# Mutating an antibody against a TfoX N-terminal domain

The surface covered by this antibody Fv, on a bacterial TfoX N-terminal domain-containing protein, combined strands, loops and helices bearing aromatic, methionine and basic side chains. All the structures and binding outcomes described here were computed, not measured.

Target: MAYSEDIATHIRQALAHLPDVEEKKMFGGLAFMVNNKMCMTANANRMMCRIDPALHEEALQREGCTTVVMKGREYRGYVYIHADSLKTPADFDYWVSLAVDFNEKIKDA

Starting design: VH: QVKLVQSGAEVKKPGASVKVSCKASGYTYGDYIIAWVRQAPGQGLEWIGEINLNSLKTNYAQKFQGRATMTADTSTSTVYMELSSLRSEDTAVYYCARSQGMMDYFPVWGQGTTVTVSS VL: DIQMTQSPSSLSASVGDRVTITCQASQDIDNELNWYQQKPGKAPKLLIYYTDNLKSGVPSRFSGSGSGTDYTFTISSLQPEDIATYYCQQAYSLPFTFGGGTKVEIK

The two are predicted to dock like this:
């Protein structure tokens, strides 16, 4: 299992202010669990984000964003963001904010 | 809290069909996958299949392909599992269970529905 | 389909004993292995997910470990309320499959 250390480092820094972050090898990469729920995952050349499912179609309109497909299933609310679309801090921060906001909404679910 | 409540026990003859319901209550977000797992008397657990309540896509274990049909009424948050061409070996307790996102463990189970197939 | 071979099929132990149950998968399942407890007449109850993660509210005497094809479930000090059948379940690929179960009894 391989993942980008650069992506992992950016995620770790972005989540450093949160109290309940655990790193686990899951989902083909390094998953960052917040409140015991997947929040973001660093993969080899992309990042996975769990976002509000209501935003899924809007999110797909952004460059480099695709639906996560695993085990022959599409996962609404889970997206991959290709590393080529994470070139600026603003690009990265957009996805971090969506993932953290959704994690906060579901933390007690 | 998510809670799953199933329909009551059924007694059927060989060759008939049974349709079991599973009503979900409580808040949930994203893909809401309900799986069906059965347990014959004195036996272990057997995954039958699943339905995604958002997309209505289904997956079935090959053993049940063509006999099991899962549907949902999203307005009532109710999933149905129909098993056709019943045989005595289909006698079991049928559970619905909620999958937890992509991690695919089952933290929430219905109470079970006993289906007895006898002549 | 991935076959899950669970051992032993039953065991008896005294209160306070360490109990170990194993599951072997027919292929590498990348730690996607869950453990359930089932008491007679009840639905299964999730104890451990993704090899070693304790579900909230589960006593710390329960633990899991393993990798690849070989997984272990441990009760560090058996209690009377732990009388149940325990099942492993792989979540690596559809169809998800369960081990045959281990019935745990008190001597």
């Amino acid at each position: 299992m391989a993942y980008s250390e650069d992506i992992a480092t950016h995620i770790r820094q972005a989540l450093a202010h949160l109290p309940d972050v655990e790193e686990k090898k899951m989902f083909g990469g390094l998953a960052f669990m917040v409140n015991n729920k997947m929040c973001m995952t660093a993969n080899a050349n992309r990042m996975m984000c769990r976002i509000d499912p209501a935003l899924h179609e809007e999110a797909l309109q952004r460059e480099g964003c695709t639906t996560v497909v695993m085990k022959g299933r599409e996962y609404r609310g889970y997206v991959y963001i290709h590393a080529d679309s994470l070139k600026t801090p603003a690009d990265f921060d957009y996805w971090v904010s969506l993932a953290v906001d959704f994690n906060e909404k579901i933390k007690d679910a | 809290q998510v809670k799953l409540v199933q329909s009551g026990a059924e007694v059927k003859k060989p060759g008939a069909s049974v349709k079991v319901s599973c009503k979900a209550s409580g808040y949930t977000y994203g893909d809401y996958i309900i799986a069906w797992v059965r347990q014959a008397p004195g036996q272990g657990l057997e995954w039958i299949g699943e339905i995604n309540l958002n997309s209505l896509k289904t997956n079935y274990a090959q053993k049940f392909q063509g006999r099991a049909t899962m549907t949902a009424d999203t307005s009532t948050s109710t999933v149905y599992m129909e098993l056709s061409s019943l045989r005595s070996e289909d006698t079991a307790v049928y559970y619905c269970a909620r999958s937890q996102g992509m991690m695919d463990y089952f933290p929430v189970w219905g109470q079970g529905t006993t289906v007895t197939v006898s002549s | 389909d991935i076959q899950m071979t669970q051992s032993p099929s039953s065991l008896s132990a005294s209160v306070g004993d360490r109990v170990t149950i194993t599951c072997q998968a027919s292929q590498d399942i990348d730690n996607e292995l869950n453990w359930y407890q089932q008491k007679p007449g009840k639905a299964p109850k999730l104890l451990i997910y993704y090899t070693d993660n304790l579900k909230s509210g589960v006593p710390s005497r329960f633990s899991g470990s393993g990798s690849g094809t070989d997984y272990t479930f441990t009760i560090s000090s058996l209690q009377p309320e732990d009388i149940a059948t325990y099942y492993c379940q792989q979540a690596y690929s559809l169809p998800f499959t369960f081990g045959g179960g281990t019935k745990v009894e008190i001597k």

Binder residues are marked HC (heavy chain) or LC (light chain) and numbered sequentially along each chain; unmarked residues are the target's. Each step mutated the working design, meaning the best so far.

## Step 1

Predicted affinity after HC D31W/M103I and LC E32D/Y50L stood below that of the working design. HC Trp31 packed against Tyr75 and Arg76 but lacked the aspartate's hydrogen bond to the Arg76 backbone, while HC Ile103 kept Phe27 and lost Met26. Either loss may have mattered, since both LC mutations kept their partners.

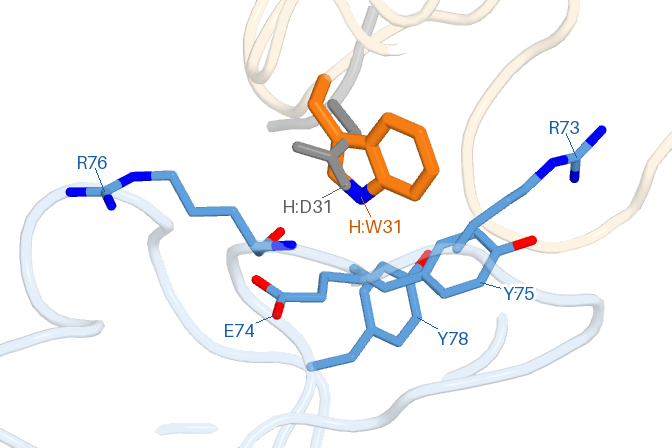
HC D31W near Tyr75 and Arg76, with the old side chain gray, the new one orange and target residues blue. Only one of the repeated predictions is pictured each time, with dashes for its possible hydrogen bonds; the discussion ignores those that don't recur across predictions.

## Step 2

With HC D31Y and LC Y49A/Y50K, predicted affinity worsened sharply. The complex could not be modelled reliably, so contacts offered no explanation.

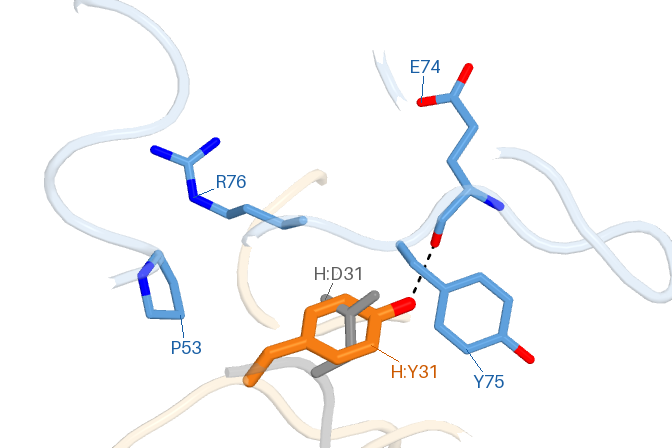
HC D31Y near Glu74, Tyr75 and Arg76.

## Step 3

HC Y29L and LC Y49F/Y50R left the binder predicted to bind worse. HC Tyr29 had spanned Phe102 and Ile106, whereas leucine reached only Phe102. LC Arg50 still lay against Met26, though a charged side chain may suit that nonpolar partner less well than a ring.

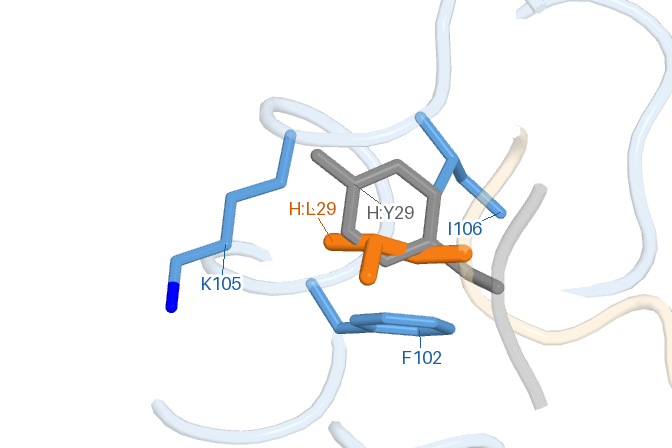
HC Y29L near Phe102 and Ile106.

## Step 4

HC M102L and LC Y50R/L94P weakened predicted affinity. HC Leu102, in CDR-H3, lost Val68 but stayed in the hydrophobic pocket of Phe27, Met48, Met70, Tyr75 and Tyr78. LC Pro94 gave up leucine's packing on Arg73, and HC Met103 left Met26. New contacts elsewhere, including one to the Glu74 backbone, apparently did not compensate.

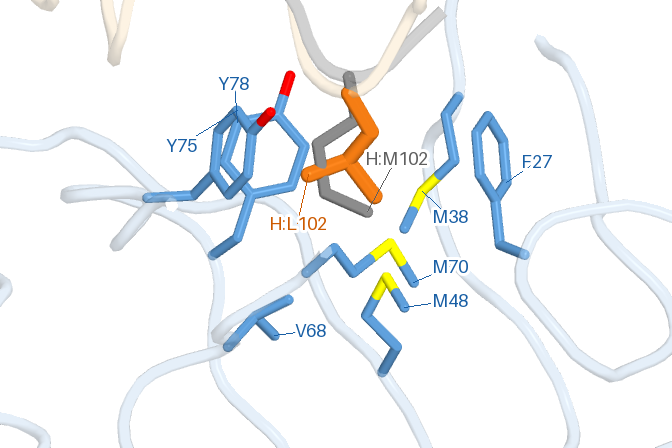
HC M102L among Phe27, Met48, Tyr75 and Tyr78.

## Step 5

In the HC N52S and LC Y50H/L94N/F96L mutant, predicted binding was diminished. LC Leu94 and LC Phe96 had both packed against Arg73; their replacements made little or no contact. The salt bridge from LC Glu32 to Lys71 also vanished, suggesting a looser hold on this basic loop.

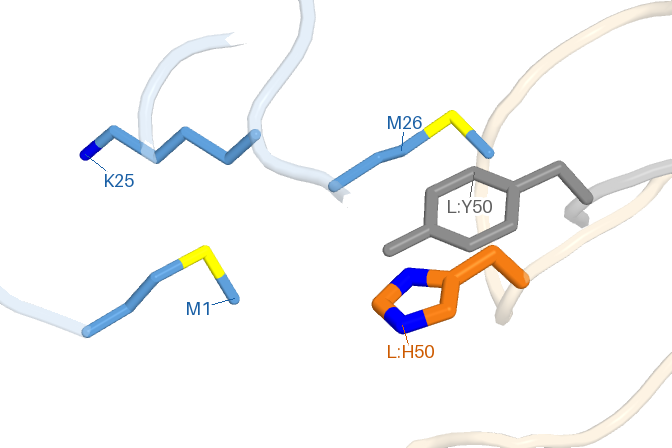
LC Y50H near Lys25 and Met26.

## Step 6

For the HC I33F/M102L and LC A91I variant, predicted affinity improved, making it the working design. HC Phe33 added Tyr75 to isoleucine's contact with Arg73. LC Ile91 kept the backbone hydrogen bond to Lys71, which LC Phe96 now also touched. HC Leu102 sat as in step 4, so the differing outcomes probably reflected the accompanying mutations.

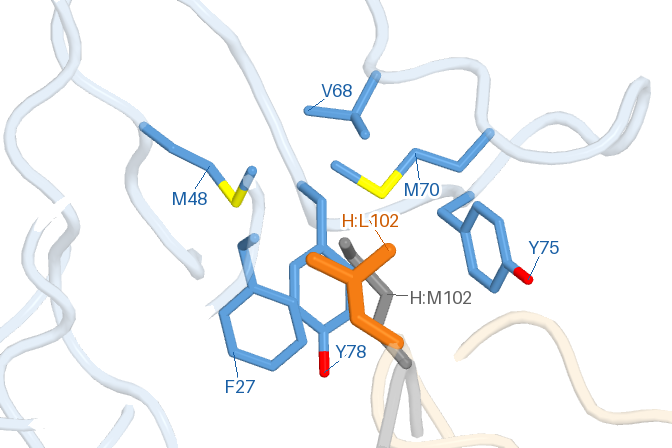
HC M102L among Phe27, Met70, Tyr75 and Tyr78.

## Step 7

Predicted affinity after HC L102Y and LC D30F/N53L fell far below that of the working design. HC Tyr102 gained a backbone hydrogen bond to Tyr78 but lost Met48, perhaps because its bulky, polar-tipped ring fitted the pocket poorly. LC Leu53 could not replace asparagine's hydrogen bond to Lys24, and LC position 30 remained out of contact.

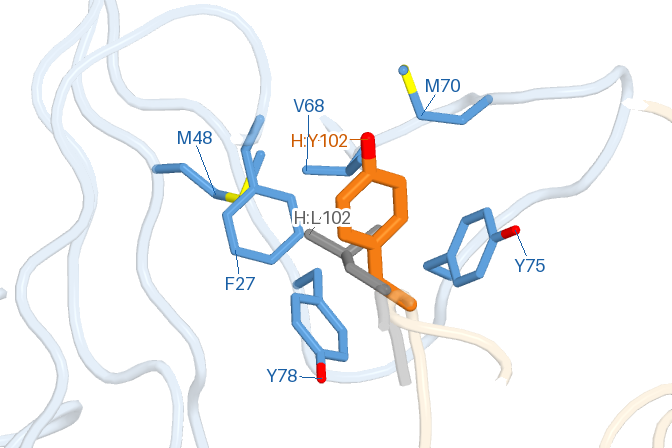
HC L102Y among Phe27, Met48 and Tyr78.

## Step 8

With HC D31E/E50D/L102Y/D104L, predicted affinity dropped steeply. No trustworthy binding arrangement emerged. The mutations had shortened HC Glu50, which paired with Arg73, and removed the charge of HC Asp104, which paired with Lys71 and Arg73. Both were plausible costs, alongside the tyrosine.

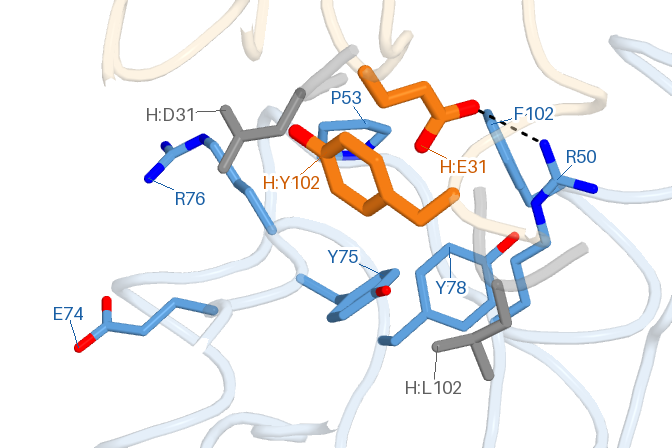
HC L102Y and HC D31E near Tyr75, Arg76 and Tyr78.

## Step 9

HC F33V/S99I and LC Y50H/L94F left the binder predicted to bind much worse. HC Val33 lost Tyr75 and only grazed Arg73, while LC Phe94 made no stable contact. HC Asp104 lost its bonds to Lys71 and Tyr75, and HC Asp31 its bond to Arg76, suggesting disruption along the whole loop.

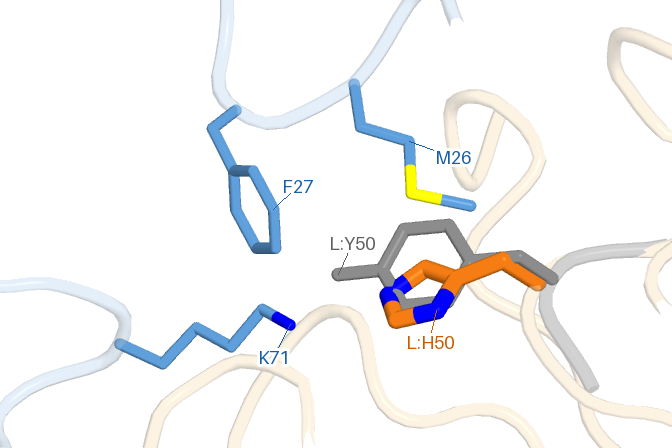
LC Y50H near Met26 and Phe27.

## Step 10

HC Y29N/Q100E and LC Y92H improved predicted affinity and were carried forward. HC Gln100 had made no lasting contact, but glutamate formed salt bridges with Lys37 and Arg50. This charge pairing was the likeliest, though not isolated, cause: HC Asn29 gave up most of its helix packing, and LC position 92 still only brushed Lys71.

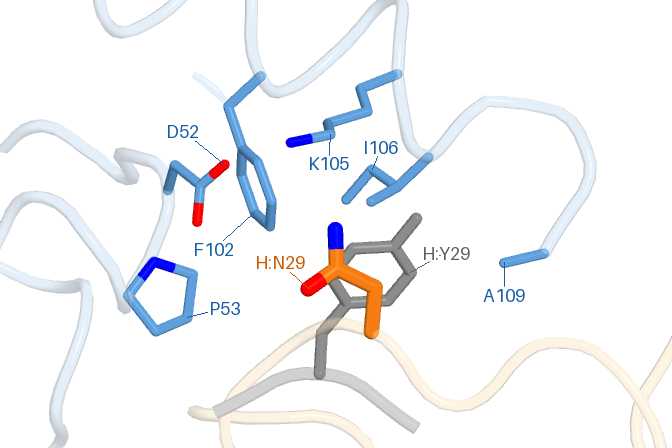
HC Y29N near Phe102, Lys105 and Ile106.

## Step 11

In the HC Y32F/F33I and LC Y50F mutant, predicted binding was reduced. HC Phe32 lost a faint contact with Arg50, and HC Ile33 left Tyr75 and scarcely reached Arg73. LC Phe50 stayed on Met26. The contacts did not single out a cause.

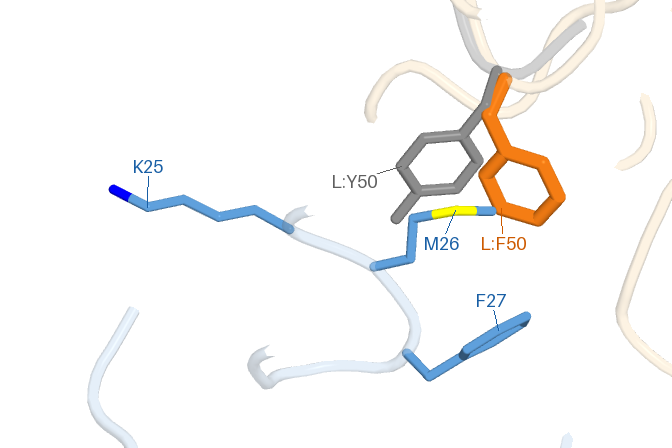
LC Y50F near Met26 and Phe27.

## Step 12

For the HC E100Q/G101L and LC F96L variant, predicted affinity declined. Reverting HC Glu100 erased the bridges to Lys37 and Arg50. LC Leu96 lost most of the ring's packing on Lys71 and Arg73, and LC Glu32 again parted from Lys71. These losses seemingly outweighed new packing by HC Leu101 on Tyr75 and Tyr78.

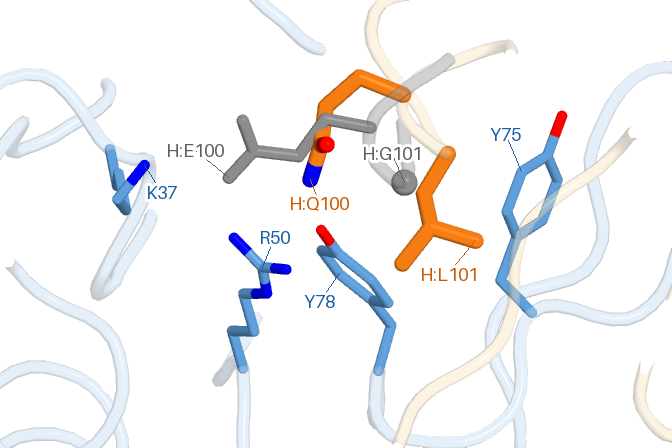
HC G101L and HC E100Q near Lys37, Arg50, Tyr75 and Tyr78.

## Step 13

Predicted affinity after HC L102Y and LC H92T/L94W stood far below that of the working design. HC Tyr102 abandoned Phe27, Met48 and Met70, lying against Tyr75, Arg76 and Tyr78 instead. Both LC positions kept their contacts, which again pointed to a poor fit for tyrosine in the pocket.

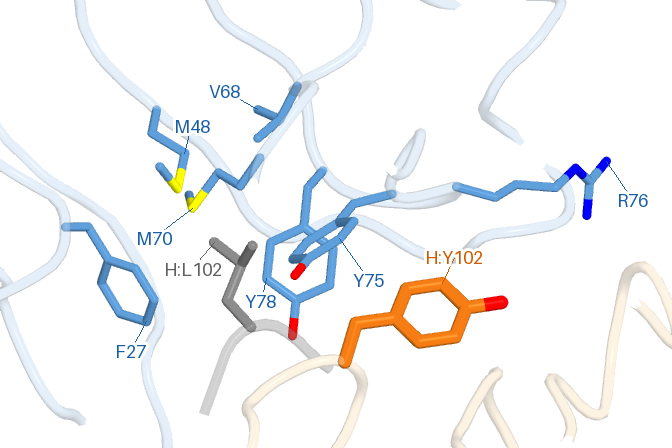
HC L102Y near Phe27, Tyr75, Arg76 and Tyr78.

## Step 14

With HC N54Q/G101F/Y105A and LC N31D, predicted affinity rose, giving a new working design. HC Phe101 packed against Tyr75 and Tyr78, which glycine had hardly reached. The longer HC Gln54 hydrogen-bonded to the Arg76 backbone, while HC Asp31 left that residue for a salt bridge with Arg50. These gains may together have outweighed HC Leu102 losing Met70. HC Ala105 and LC Asp31 made no stable contact.

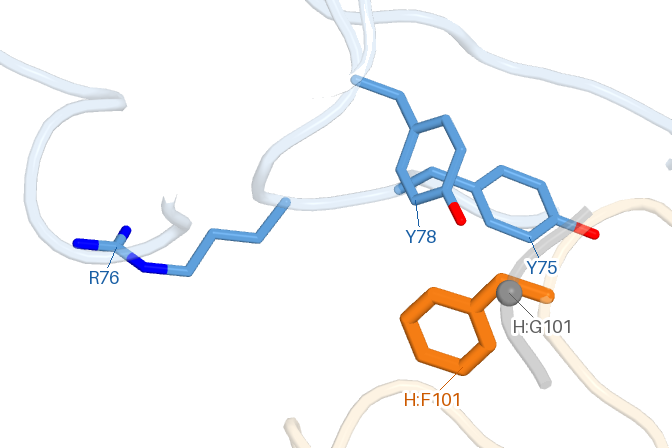
HC G101F near Tyr75 and Tyr78.

## Step 15

HC Y27L/F33G and LC L94M left the binder predicted to bind about as well as before, and were not kept. HC Gly33 lost Arg73 and Tyr75, but HC Leu27 added Asp108, HC Leu102 regained Met70 and LC Met94 stayed on Arg73. The ring at HC position 33 thus appeared dispensable in this setting.

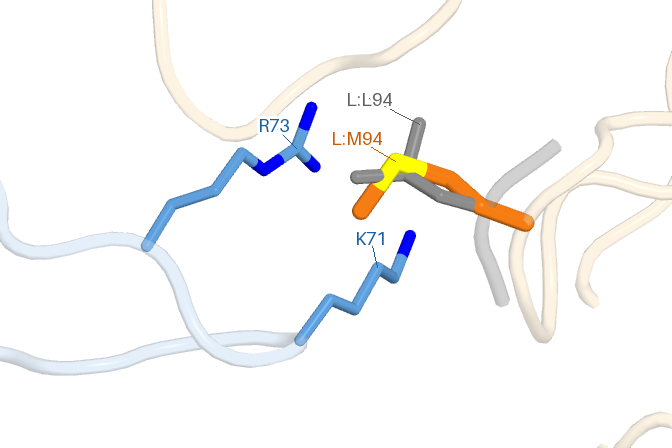
LC L94M near Lys71 and Arg73.

## Step 16

HC Y27K/F101W and LC F96I greatly weakened predicted affinity. HC Trp101 extended onto Arg76, and HC Gln54 lost its hydrogen bond there, possibly through crowding. LC Ile96 lost both Lys71 and Arg73, while HC Lys27 only skimmed Ala109, where tyrosine had packed.

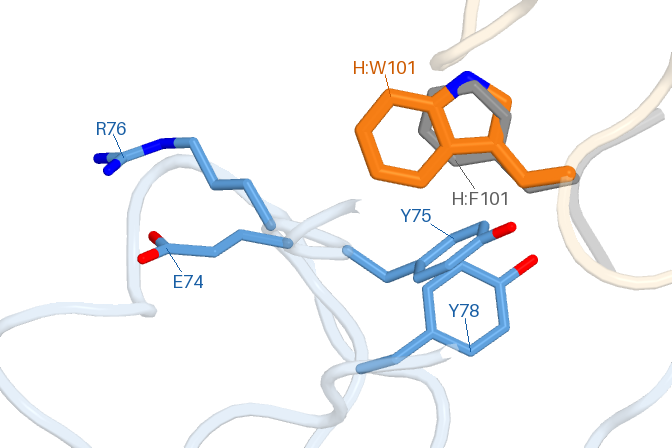
HC F101W near Tyr75, Arg76 and Tyr78.

## Step 17

In the HC F33W/E50W and LC N53Q mutant, predicted binding was severely diminished. The modelled complex was too uncertain to interpret, but placing two tryptophans near Arg73 while removing its partner, HC Glu50, may have spoiled both shape and charge matching.

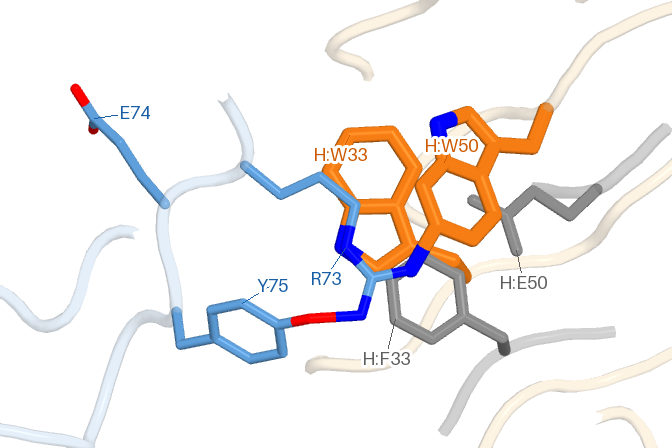
HC F33W and HC E50W near Arg73 and Tyr75.

## The final design

The best design was that of step 14, carrying HC Y29N/I33F/N54Q/Q100E/G101F/M102L/Y105A and LC N31D/A91I/Y92H. It was predicted to bind far better than the starting design, with a confidently modelled interface.

Final design: VH: QVKLVQSGAEVKKPGASVKVSCKASGYTNGDYFIAWVRQAPGQGLEWIGEINLQSLKTNYAQKFQGRATMTADTSTSTVYMELSSLRSEDTAVYYCARSEFLMDAFPVWGQGTTVTVSS VL: DIQMTQSPSSLSASVGDRVTITCQASQDIDDELNWYQQKPGKAPKLLIYYTDNLKSGVPSRFSGSGSGTDYTFTISSLQPEDIATYYCQQIHSLPFTFGGGTKVEIK

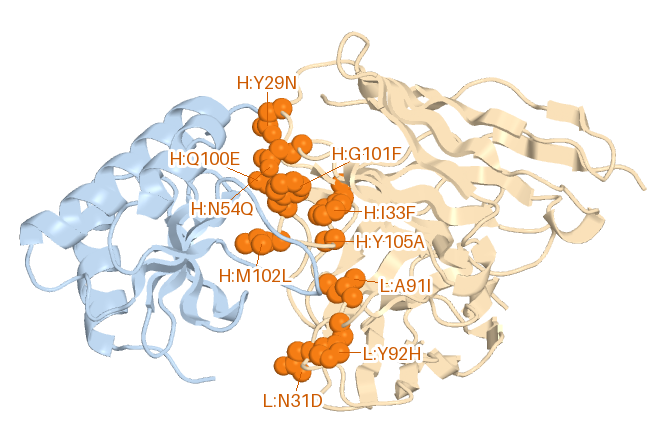
The whole final complex, with the target pale blue, the binder pale orange and side chains that differ from the start as orange spheres.

## What this target wants from a binder

Mutations always came in groups, so these preferences are inferences. The predictions favored acidic partners for the target's basic residues: HC Glu100 for Lys37 and Arg50, HC Asp31 for Arg50, HC Glu50 for Arg73, HC Asp104 for Lys71 and Arg73, and LC Glu32 for Lys71.

They also favored leucine or methionine at HC position 102, in the pocket of Phe27, Met48, Tyr75 and Tyr78. Beside it, HC Phe101 covered the tyrosines, HC Met103 covered Met26 and Phe27, and HC Gln54 bonded to the Arg76 backbone. LC Tyr50 suited Met26, while LC Phe96 and leucine or methionine at LC position 94 suited Arg73.

The predictions argued against tyrosine at HC position 102, aliphatic replacements for LC Phe96, replacing LC Tyr50, and removing the acids that met the target's lysines and arginines.